Designing a minibinder against a Burkholderiaceae DUF1905 protein

The surface this binder covers is an exposed strand, the loops at either end of it, and one face of a neighboring helix. The strand offers backbone hydrogen bonds, while strand and helix together present hydrophobic side chains bordered by charged ones. The target is a DUF1905 domain-containing protein from Burkholderiaceae, and the sequence used may be just one domain of it.

Target sequence: MKRIYTYKGFEIAVELEPVWEASGNITLLPPRGFIAVVHIRTAGATRLMIAPIRLTADNQQPFATEAAALMAGFSAGQRVVDDTLVQ

Starting binder, 72 residues: SDILYIDVYAVNSNGENYSRKEAEEIIKIVKKKYPKASLKYVKDDYGPAISIFAESNDLSFKAVGLIQRLLQ

Computed backbone of the complex, before any changes:
Amino acid sequence: MKRIYTYKGFEIAVELEPVWEASGNITLLPPRGFIAVVHIRTAGATRLMIAPIRLTADNQQPFATEAAALMAGFSAGQRVVDDTLVQ
Amino acid sequence: SDILYIDVYAVNSNGENYSRKEAEEIIKIVKKKYPKASLKYVKDDYGPAISIFAESNDLSFKAVGLIQRLLQ
């Protein structure tokens, strides 16, 4: 899953990476959780100029739901924009 | 309430990762300004990164912001 948000002239792309059980069975089991990957670039024609970040929750565990991972990713992306702009 | 673990992946536009030495140089600068942030160089399946953990997310994001500026 990938969501793109615009914030203060930046595009914040949050991509969720599912985390599976290590068993490797061909099961249709849902993922154990989600890691949020955040990519930030200036809106328009500018290429990605901000290093990607990856987020996990407490104790380095993946987020339990897609919604939690997306919220954390967007909030983190906003914070990186704010701190990088040096207001 | 969750305290985030944040990995910053320093990959340039040519797909080249910064070296461990370059990452540790950045870590030294950031720890001087934010001594309570825990930072370390890690290398995992996604490549080399600076991993940040702190007592608050506010402190972690301040450290991330400084890393991002130093990578410019």
């Amino acid at each position: 899953m990938k969501r793109i948000y615009t914030y203060k002239g930046f595009e914040i792309a949050v991509e969720l990476e599912p985390v599976w059980e290590a068993s490797g069975n061909i099961t249709l089991l849902p993922p154990r959780g989600f890691i949020a990957v955040v990519h930030i670039r200036t809106a328009g024609a500018t290429r990605l100029m901000i290093a990607p970040i990856r987020l996990t929750a407490d104790n380095q565990q993946p987020f339990a739901t897609e919604a939690a991972a997306l919220m954390a990713g967007f909030s983190a992306g906003q914070r990186v924009v704010d701190d990088t702009l040096v207001q | 309430s969750d305290i985030l673990y944040i990995d910053v992946y320093a990959v340039n536009s040519n797909g080249e990762n910064y070296s461990r030495k370059e990452a540790e140089e950045i870590i030294k600068i950031v720890k001087k300004k934010y001594p309570k942030a825990s930072l370390k160089y890690v290398k995992d399946d996604y490549g080399p990164a600076i991993s940040i953990f702190a007592e608050s997310n506010d402190l972690s994001f301040k450290a991330v912001g400084l890393i991002q500026r130093l990578l410019q």

Nothing here is measured in a lab: the structures are predicted, and each effect is judged by computation on the modelled interface. Each candidate changes the binder and is compared with the reference, meaning the best design so far.

1. Changing tyrosine 5 to asparagine and glutamine 68 to histidine gives a predicted gain. On the binder's first strand, Asn5 keeps the backbone pairing with target Thr56 and adds a side-chain hydrogen bond to it, still touching target Gln60 but no longer Asn59. On the second helix, His68 retains glutamine's packing against target Ile50 and Ala51 and its bond to the Ala51 backbone, and also reaches target Val80. Either new contact could explain the gain, but the changes are not tested separately. Both carry forward into the new reference.

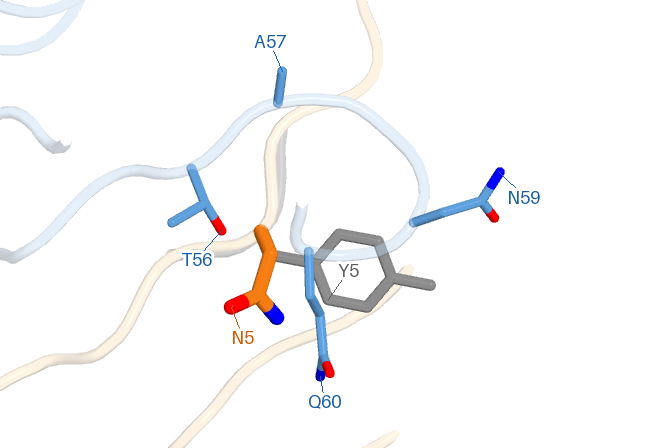
Tyrosine 5 to asparagine, with the old side chain gray, the new one orange, and target Thr56, Ala57, Asn59 and Gln60 blue. Only one of the repeated predictions is pictured each time, with dashes for its possible hydrogen bonds; a bond that most other predictions lack is treated as absent in the text.

2. With isoleucine 6 changed to alanine, the candidate ranks far lower than the reference. Ile6 extends from the first strand onto target Ile53 and Leu55, which alanine's methyl group only grazes. Binder Val8 also loses target Ile53, and binder Phe61 loses target Val80. The likely lesson is that the paired strands need hydrophobic bulk packed beside them.

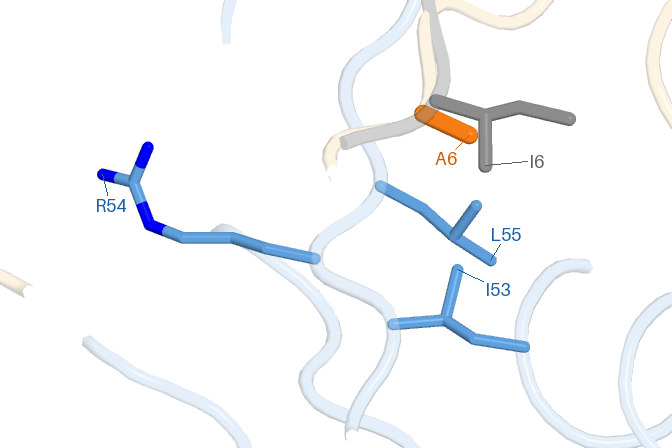
Isoleucine 6 to alanine, beside target Ile53, Arg54 and Leu55.

3. Phenylalanine 61 to glycine, together with arginine 69 to glutamate, is strongly disfavored by the calculation. Both sit on the second helix, where Phe61 lies against target Ala76, Arg79 and Val80 and Arg69 has no steady partner. The candidate cannot be placed reliably on the target. Swapping a packed ring for flexible glycine is the more obvious suspect, although the charge reversal may contribute.

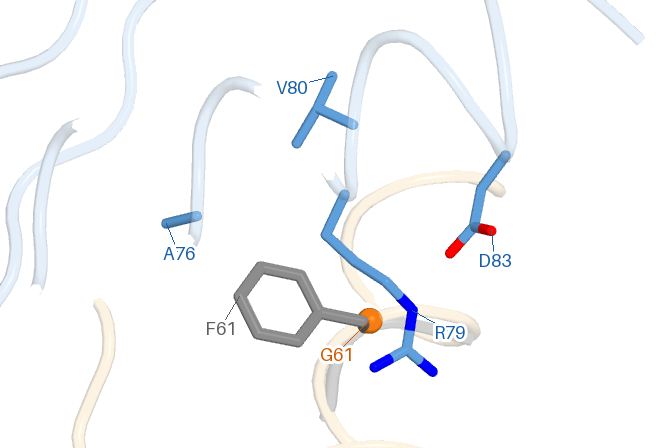
Phenylalanine 61 to glycine, laid onto the earlier design's pose, with target Ala76, Arg79, Val80 and Asp83.

4. The candidate with asparagine 5 to phenylalanine and valine 64 to glycine scores far below the reference. Its binding position is too uncertain to read new contacts. Phenylalanine cannot make Asn5's side-chain hydrogen bond to target Thr56. Binder Val64 only brushes target Ile53 and Val80, but glycine there may loosen the second helix. Since the starting design docks with an aromatic residue at position 5, the glycine seems the likelier cause.

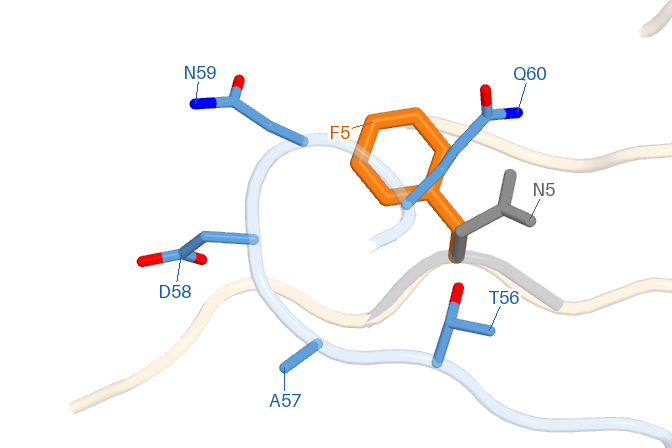
Asparagine 5 to phenylalanine, alongside target Thr56 through Gln60.

5. Combining isoleucine 6 to valine with phenylalanine 61 to alanine brings a large predicted loss. No dependable arrangement of the complex emerges. The changes trim the side chains covering target Ile53 and Leu55 on the strand and Ala76, Arg79 and Val80 on the helix. Thinning both patches plausibly leaves too little buried surface, though each change's share is unknown.

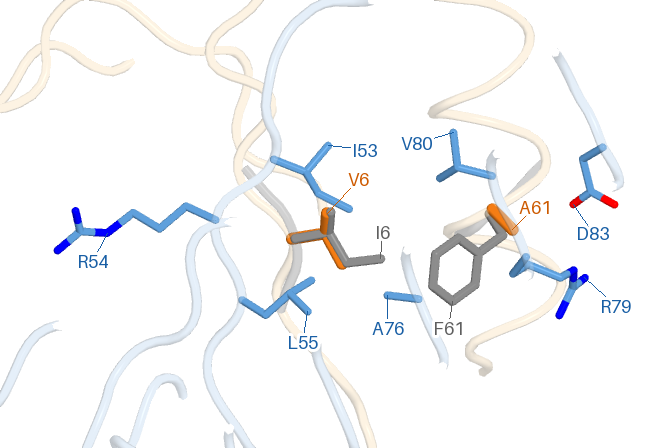
Phenylalanine 61 to alanine and isoleucine 6 to valine, laid onto the earlier design's pose near target Ile53, Leu55, Ala76, Arg79 and Val80.

6. Serine 1 to arginine plus leucine 4 to valine underperforms badly in silico. In the binder's opening loop, neither residue at position 1 holds a steady target contact, and Val4 still meets target Phe63 as leucine does. Farther away, binder Phe61 loses target Val80. The shorter valine may fit less snugly, but the contacts do not explain so large a drop.

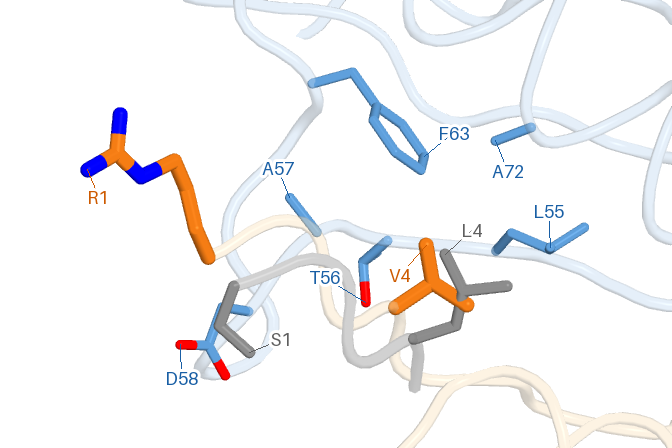
Leucine 4 to valine and serine 1 to arginine, near target Leu55, Asp58, Phe63 and Ala72.

7. Changing leucine 71 to serine ranks lower. Leu71, at the end of the second helix, lightly touches target Ala51, while serine makes no lasting contact. Binder His68 also loses its packing and hydrogen bond with Ala51 and picks up target Thr84. This suggests that the leucine helps hold its neighbor in position.

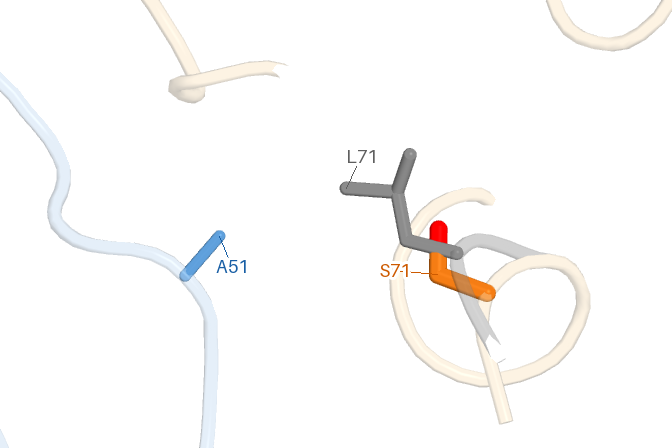
Leucine 71 to serine, next to target Ala51.

8. Aspartate 7 to asparagine with phenylalanine 61 to tyrosine scores far below the reference. Position 7, on the first strand, keeps its backbone pairing with target Arg54. Tyr61 still rests on target Ala76 and Arg79 but loses Val80. The added hydroxyl may suit this patch poorly, or removing a negative charge near Arg54 may be costly, and this pair cannot distinguish the two.

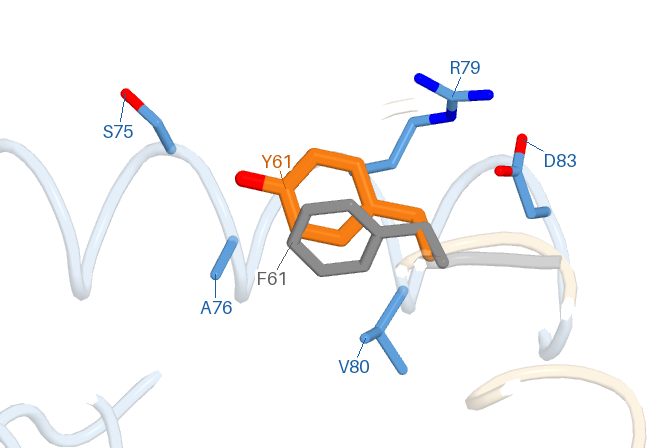
Phenylalanine 61 to tyrosine, against target Ser75, Ala76, Arg79, Val80 and Asp83.

9. Pairing aspartate 7 to asparagine with valine 8 to tyrosine produces a large predicted loss. The backbone bond from position 7 to target Arg54 persists. Val8 touches target Ile53, whereas Tyr8 spreads over Ile50 and Ala51 as well. Meanwhile binder Ile6, Tyr9 and Val11 lose their packing on target Ile53, Pro52 and Ala51, respectively, so the ring may be crowding its neighbors. Asn7 is shared with the previous candidate, however, and could contribute to both losses.

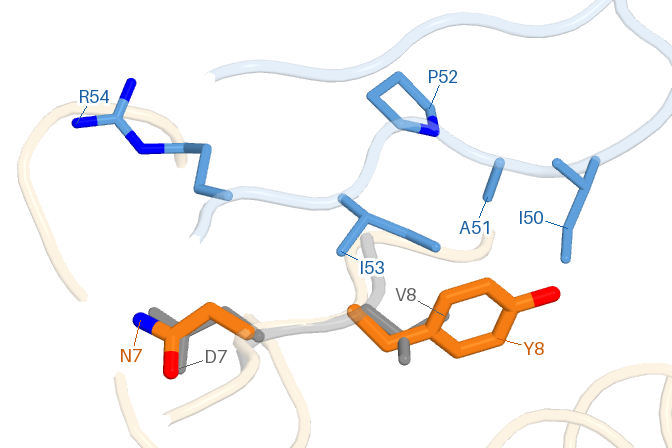
Valine 8 to tyrosine and aspartate 7 to asparagine, along target Ile50 through Arg54.

10. Asparagine 5 to methionine, made with phenylalanine 53 to threonine, is disfavored by the calculation. Met5 preserves the backbone pairing with target Thr56 and the contact with target Gln60, but gives up the side-chain hydrogen bond, which may account for the loss. Binder position 53, on the third strand, has no steady target contact before or after, though threonine could alter the binder's own packing.

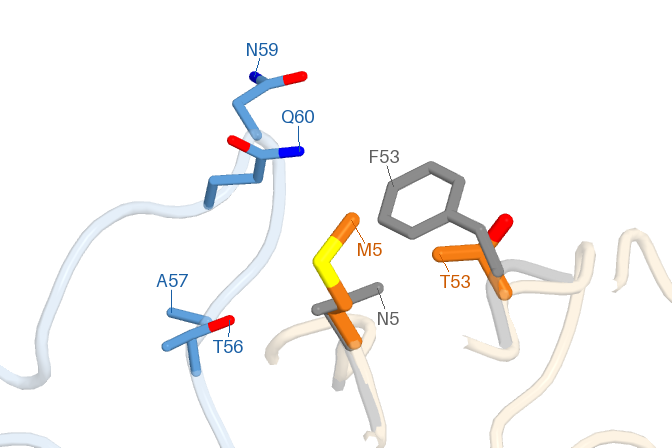
Asparagine 5 to methionine and phenylalanine 53 to threonine, with target Thr56, Ala57, Asn59 and Gln60.

11. On its own, phenylalanine 61 to proline ranks far lower. The prediction finds no trustworthy placement for the binder. Proline removes the ring from target Ala76, Arg79 and Val80 and lacks the amide hydrogen used in helical bonding, so lost packing and a distorted helix may both be involved.

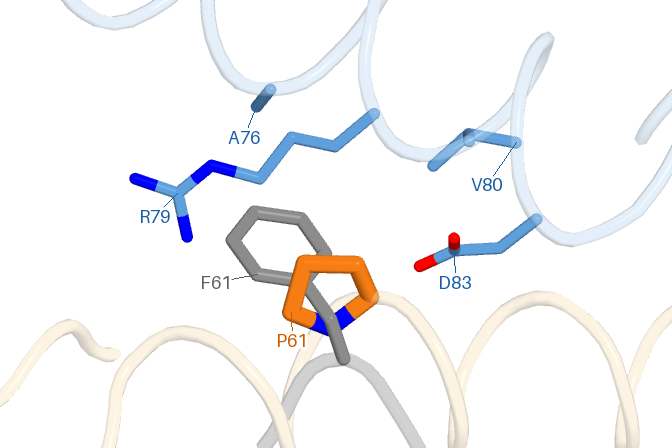
Phenylalanine 61 to proline, facing target Ala76, Arg79, Val80 and Asp83.

12. Glycine 65 to histidine outperforms the reference in silico. The glycine, on the second helix, makes only glancing contact with target Thr84, whereas histidine packs against target Asp83 and Gln87. A polar ring plausibly suits this polar edge of the site, and replacing glycine may also steady the helix. This candidate becomes the reference.

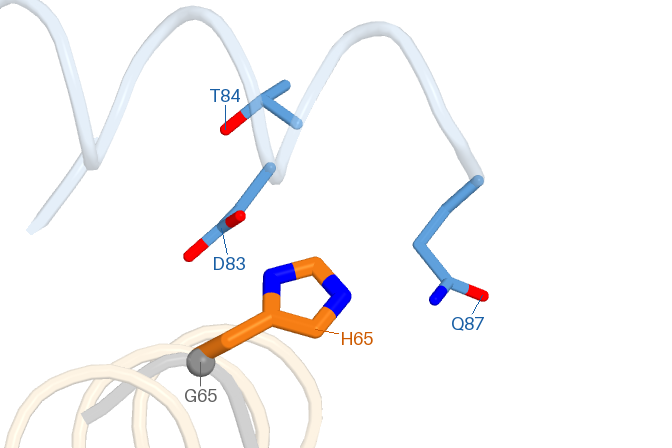
Glycine 65 to histidine, near target Asp83, Thr84 and Gln87.

13. Changing histidine 65 to isoleucine scores below the new reference. Ile65 keeps target Asp83 but trades Gln87 for Val80, while binder His68 loses its own contact with Val80. Simply filling the space is apparently not enough: a branched hydrocarbon probably matches the polar surroundings less well than histidine.

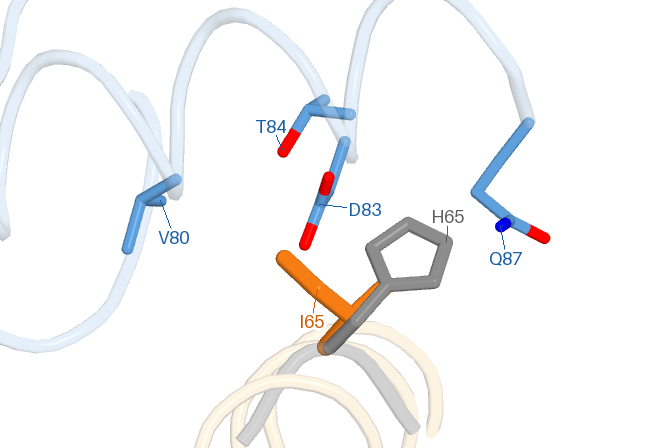
Histidine 65 to isoleucine, with target Val80, Asp83, Thr84 and Gln87.

14. Histidine 68 to tyrosine is a predicted loss. Tyrosine keeps the packing on target Ile50, Ala51 and Val80 and the hydrogen bond to the Ala51 backbone, although binder His65 loses target Gln87. The larger ring may fit less comfortably, but the contacts offer no clear explanation.

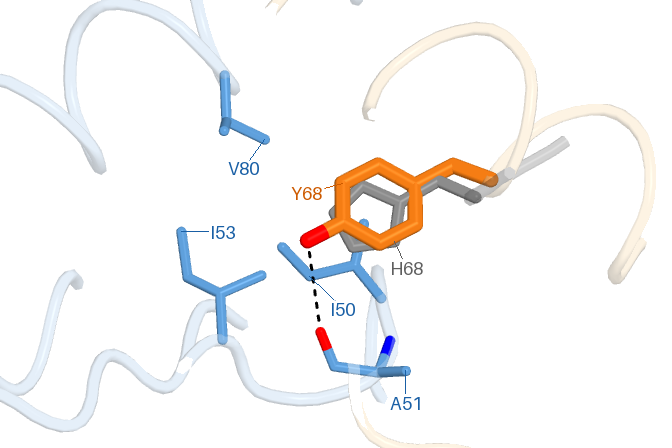
Histidine 68 to tyrosine, among target Ile50, Ala51, Ile53 and Val80.

15. With isoleucine 3 changed to leucine, the candidate ranks about level with the reference. This loop position keeps its backbone hydrogen bond with target Asp58, and leucine adds some packing there. A bond between backbones presumably works with either isomer. Binder His68 loses target Val80 without evident cost. The change is not kept.

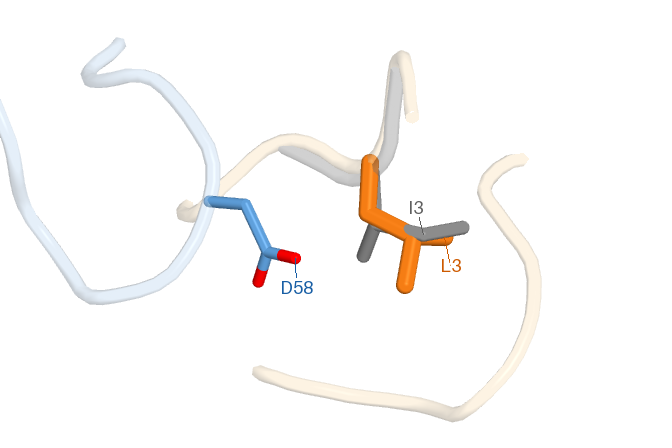
Isoleucine 3 to leucine, beside target Asp58.

16. Asparagine 14 to lysine leaves the ranking essentially unchanged. Neither side chain at this loop position engages the target steadily. Binder His65 loses target Gln87 here too, suggesting that this particular contact matters little by itself. The reference stays as it is.

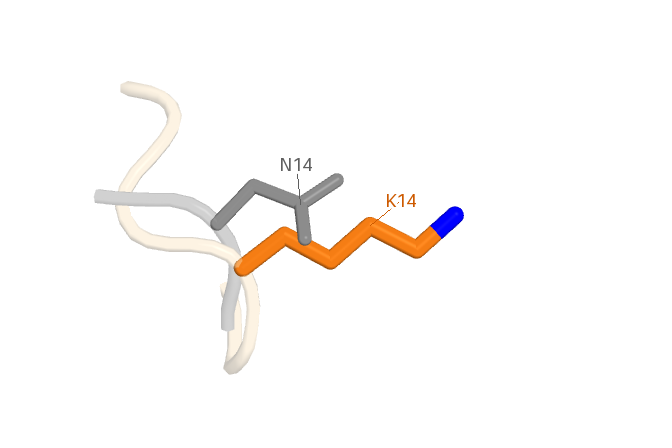
Asparagine 14 to lysine, with no target residue close enough to draw.

17. Changing asparagine 17 to lysine scores on a par with the reference. This loop residue has no stable target contact in either form, which is probably why the added charge is tolerated. It is not carried forward.

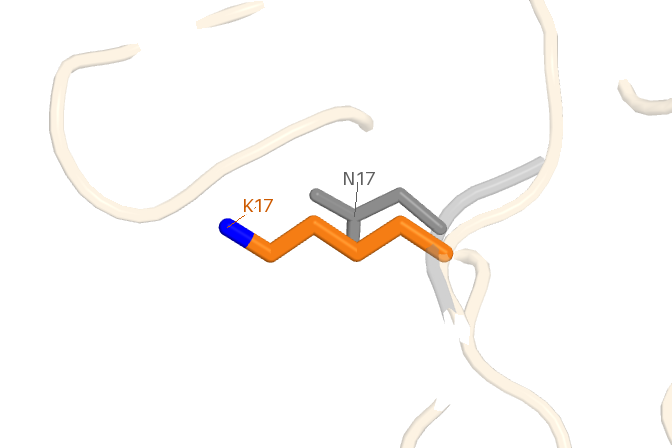
Asparagine 17 to lysine, with no target residue within drawing range.

The best design is candidate 12, which carries tyrosine 5 to asparagine, glycine 65 to histidine and glutamine 68 to histidine. It ranks far higher than the start, and its interface is predicted with confidence.

Final binder: SDILNIDVYAVNSNGENYSRKEAEEIIKIVKKKYPKASLKYVKDDYGPAISIFAESNDLSFKAVHLIHRLLQ

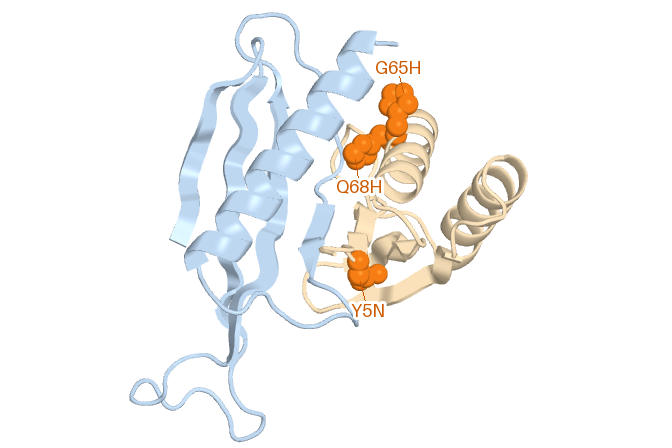
The whole final complex, with the target pale blue, the binder pale orange, and side chains that differ from the start as orange spheres.

Against this target, the predictions favor a binder that pairs its backbone along the exposed strand and adjoining loops, with positions 3, 5, 7 and 9 bonded to target Asp58, Thr56, Arg54 and Pro52. Position 6 needs a substantial hydrophobic side chain, such as isoleucine, over target Ile53 and Leu55. Evidence from paired changes, which is less certain, supports keeping binder Leu4 against target Phe63, a hydrogen-bonding Asn5 beside target Thr56, an acidic Asp7, and a compact Val8 on target Ile53.

On the binder's second helix, the favored arrangement puts Phe61 on target Ala76, Arg79 and Val80, next to an untested salt bridge from binder Asp58 to target Arg79. Histidine is preferred to glycine or isoleucine at position 65, beside target Asp83, and to tyrosine at position 68, beside target Ile50 and Ala51, with binder Leu71 apparently supporting it. The calculations argue against shrinking the hydrophobic anchors, putting glycine or proline in this helix, or assuming that a bigger ring will fit better. The changes tried at loop positions 3, 14 and 17 are tolerated but bring no predicted gain.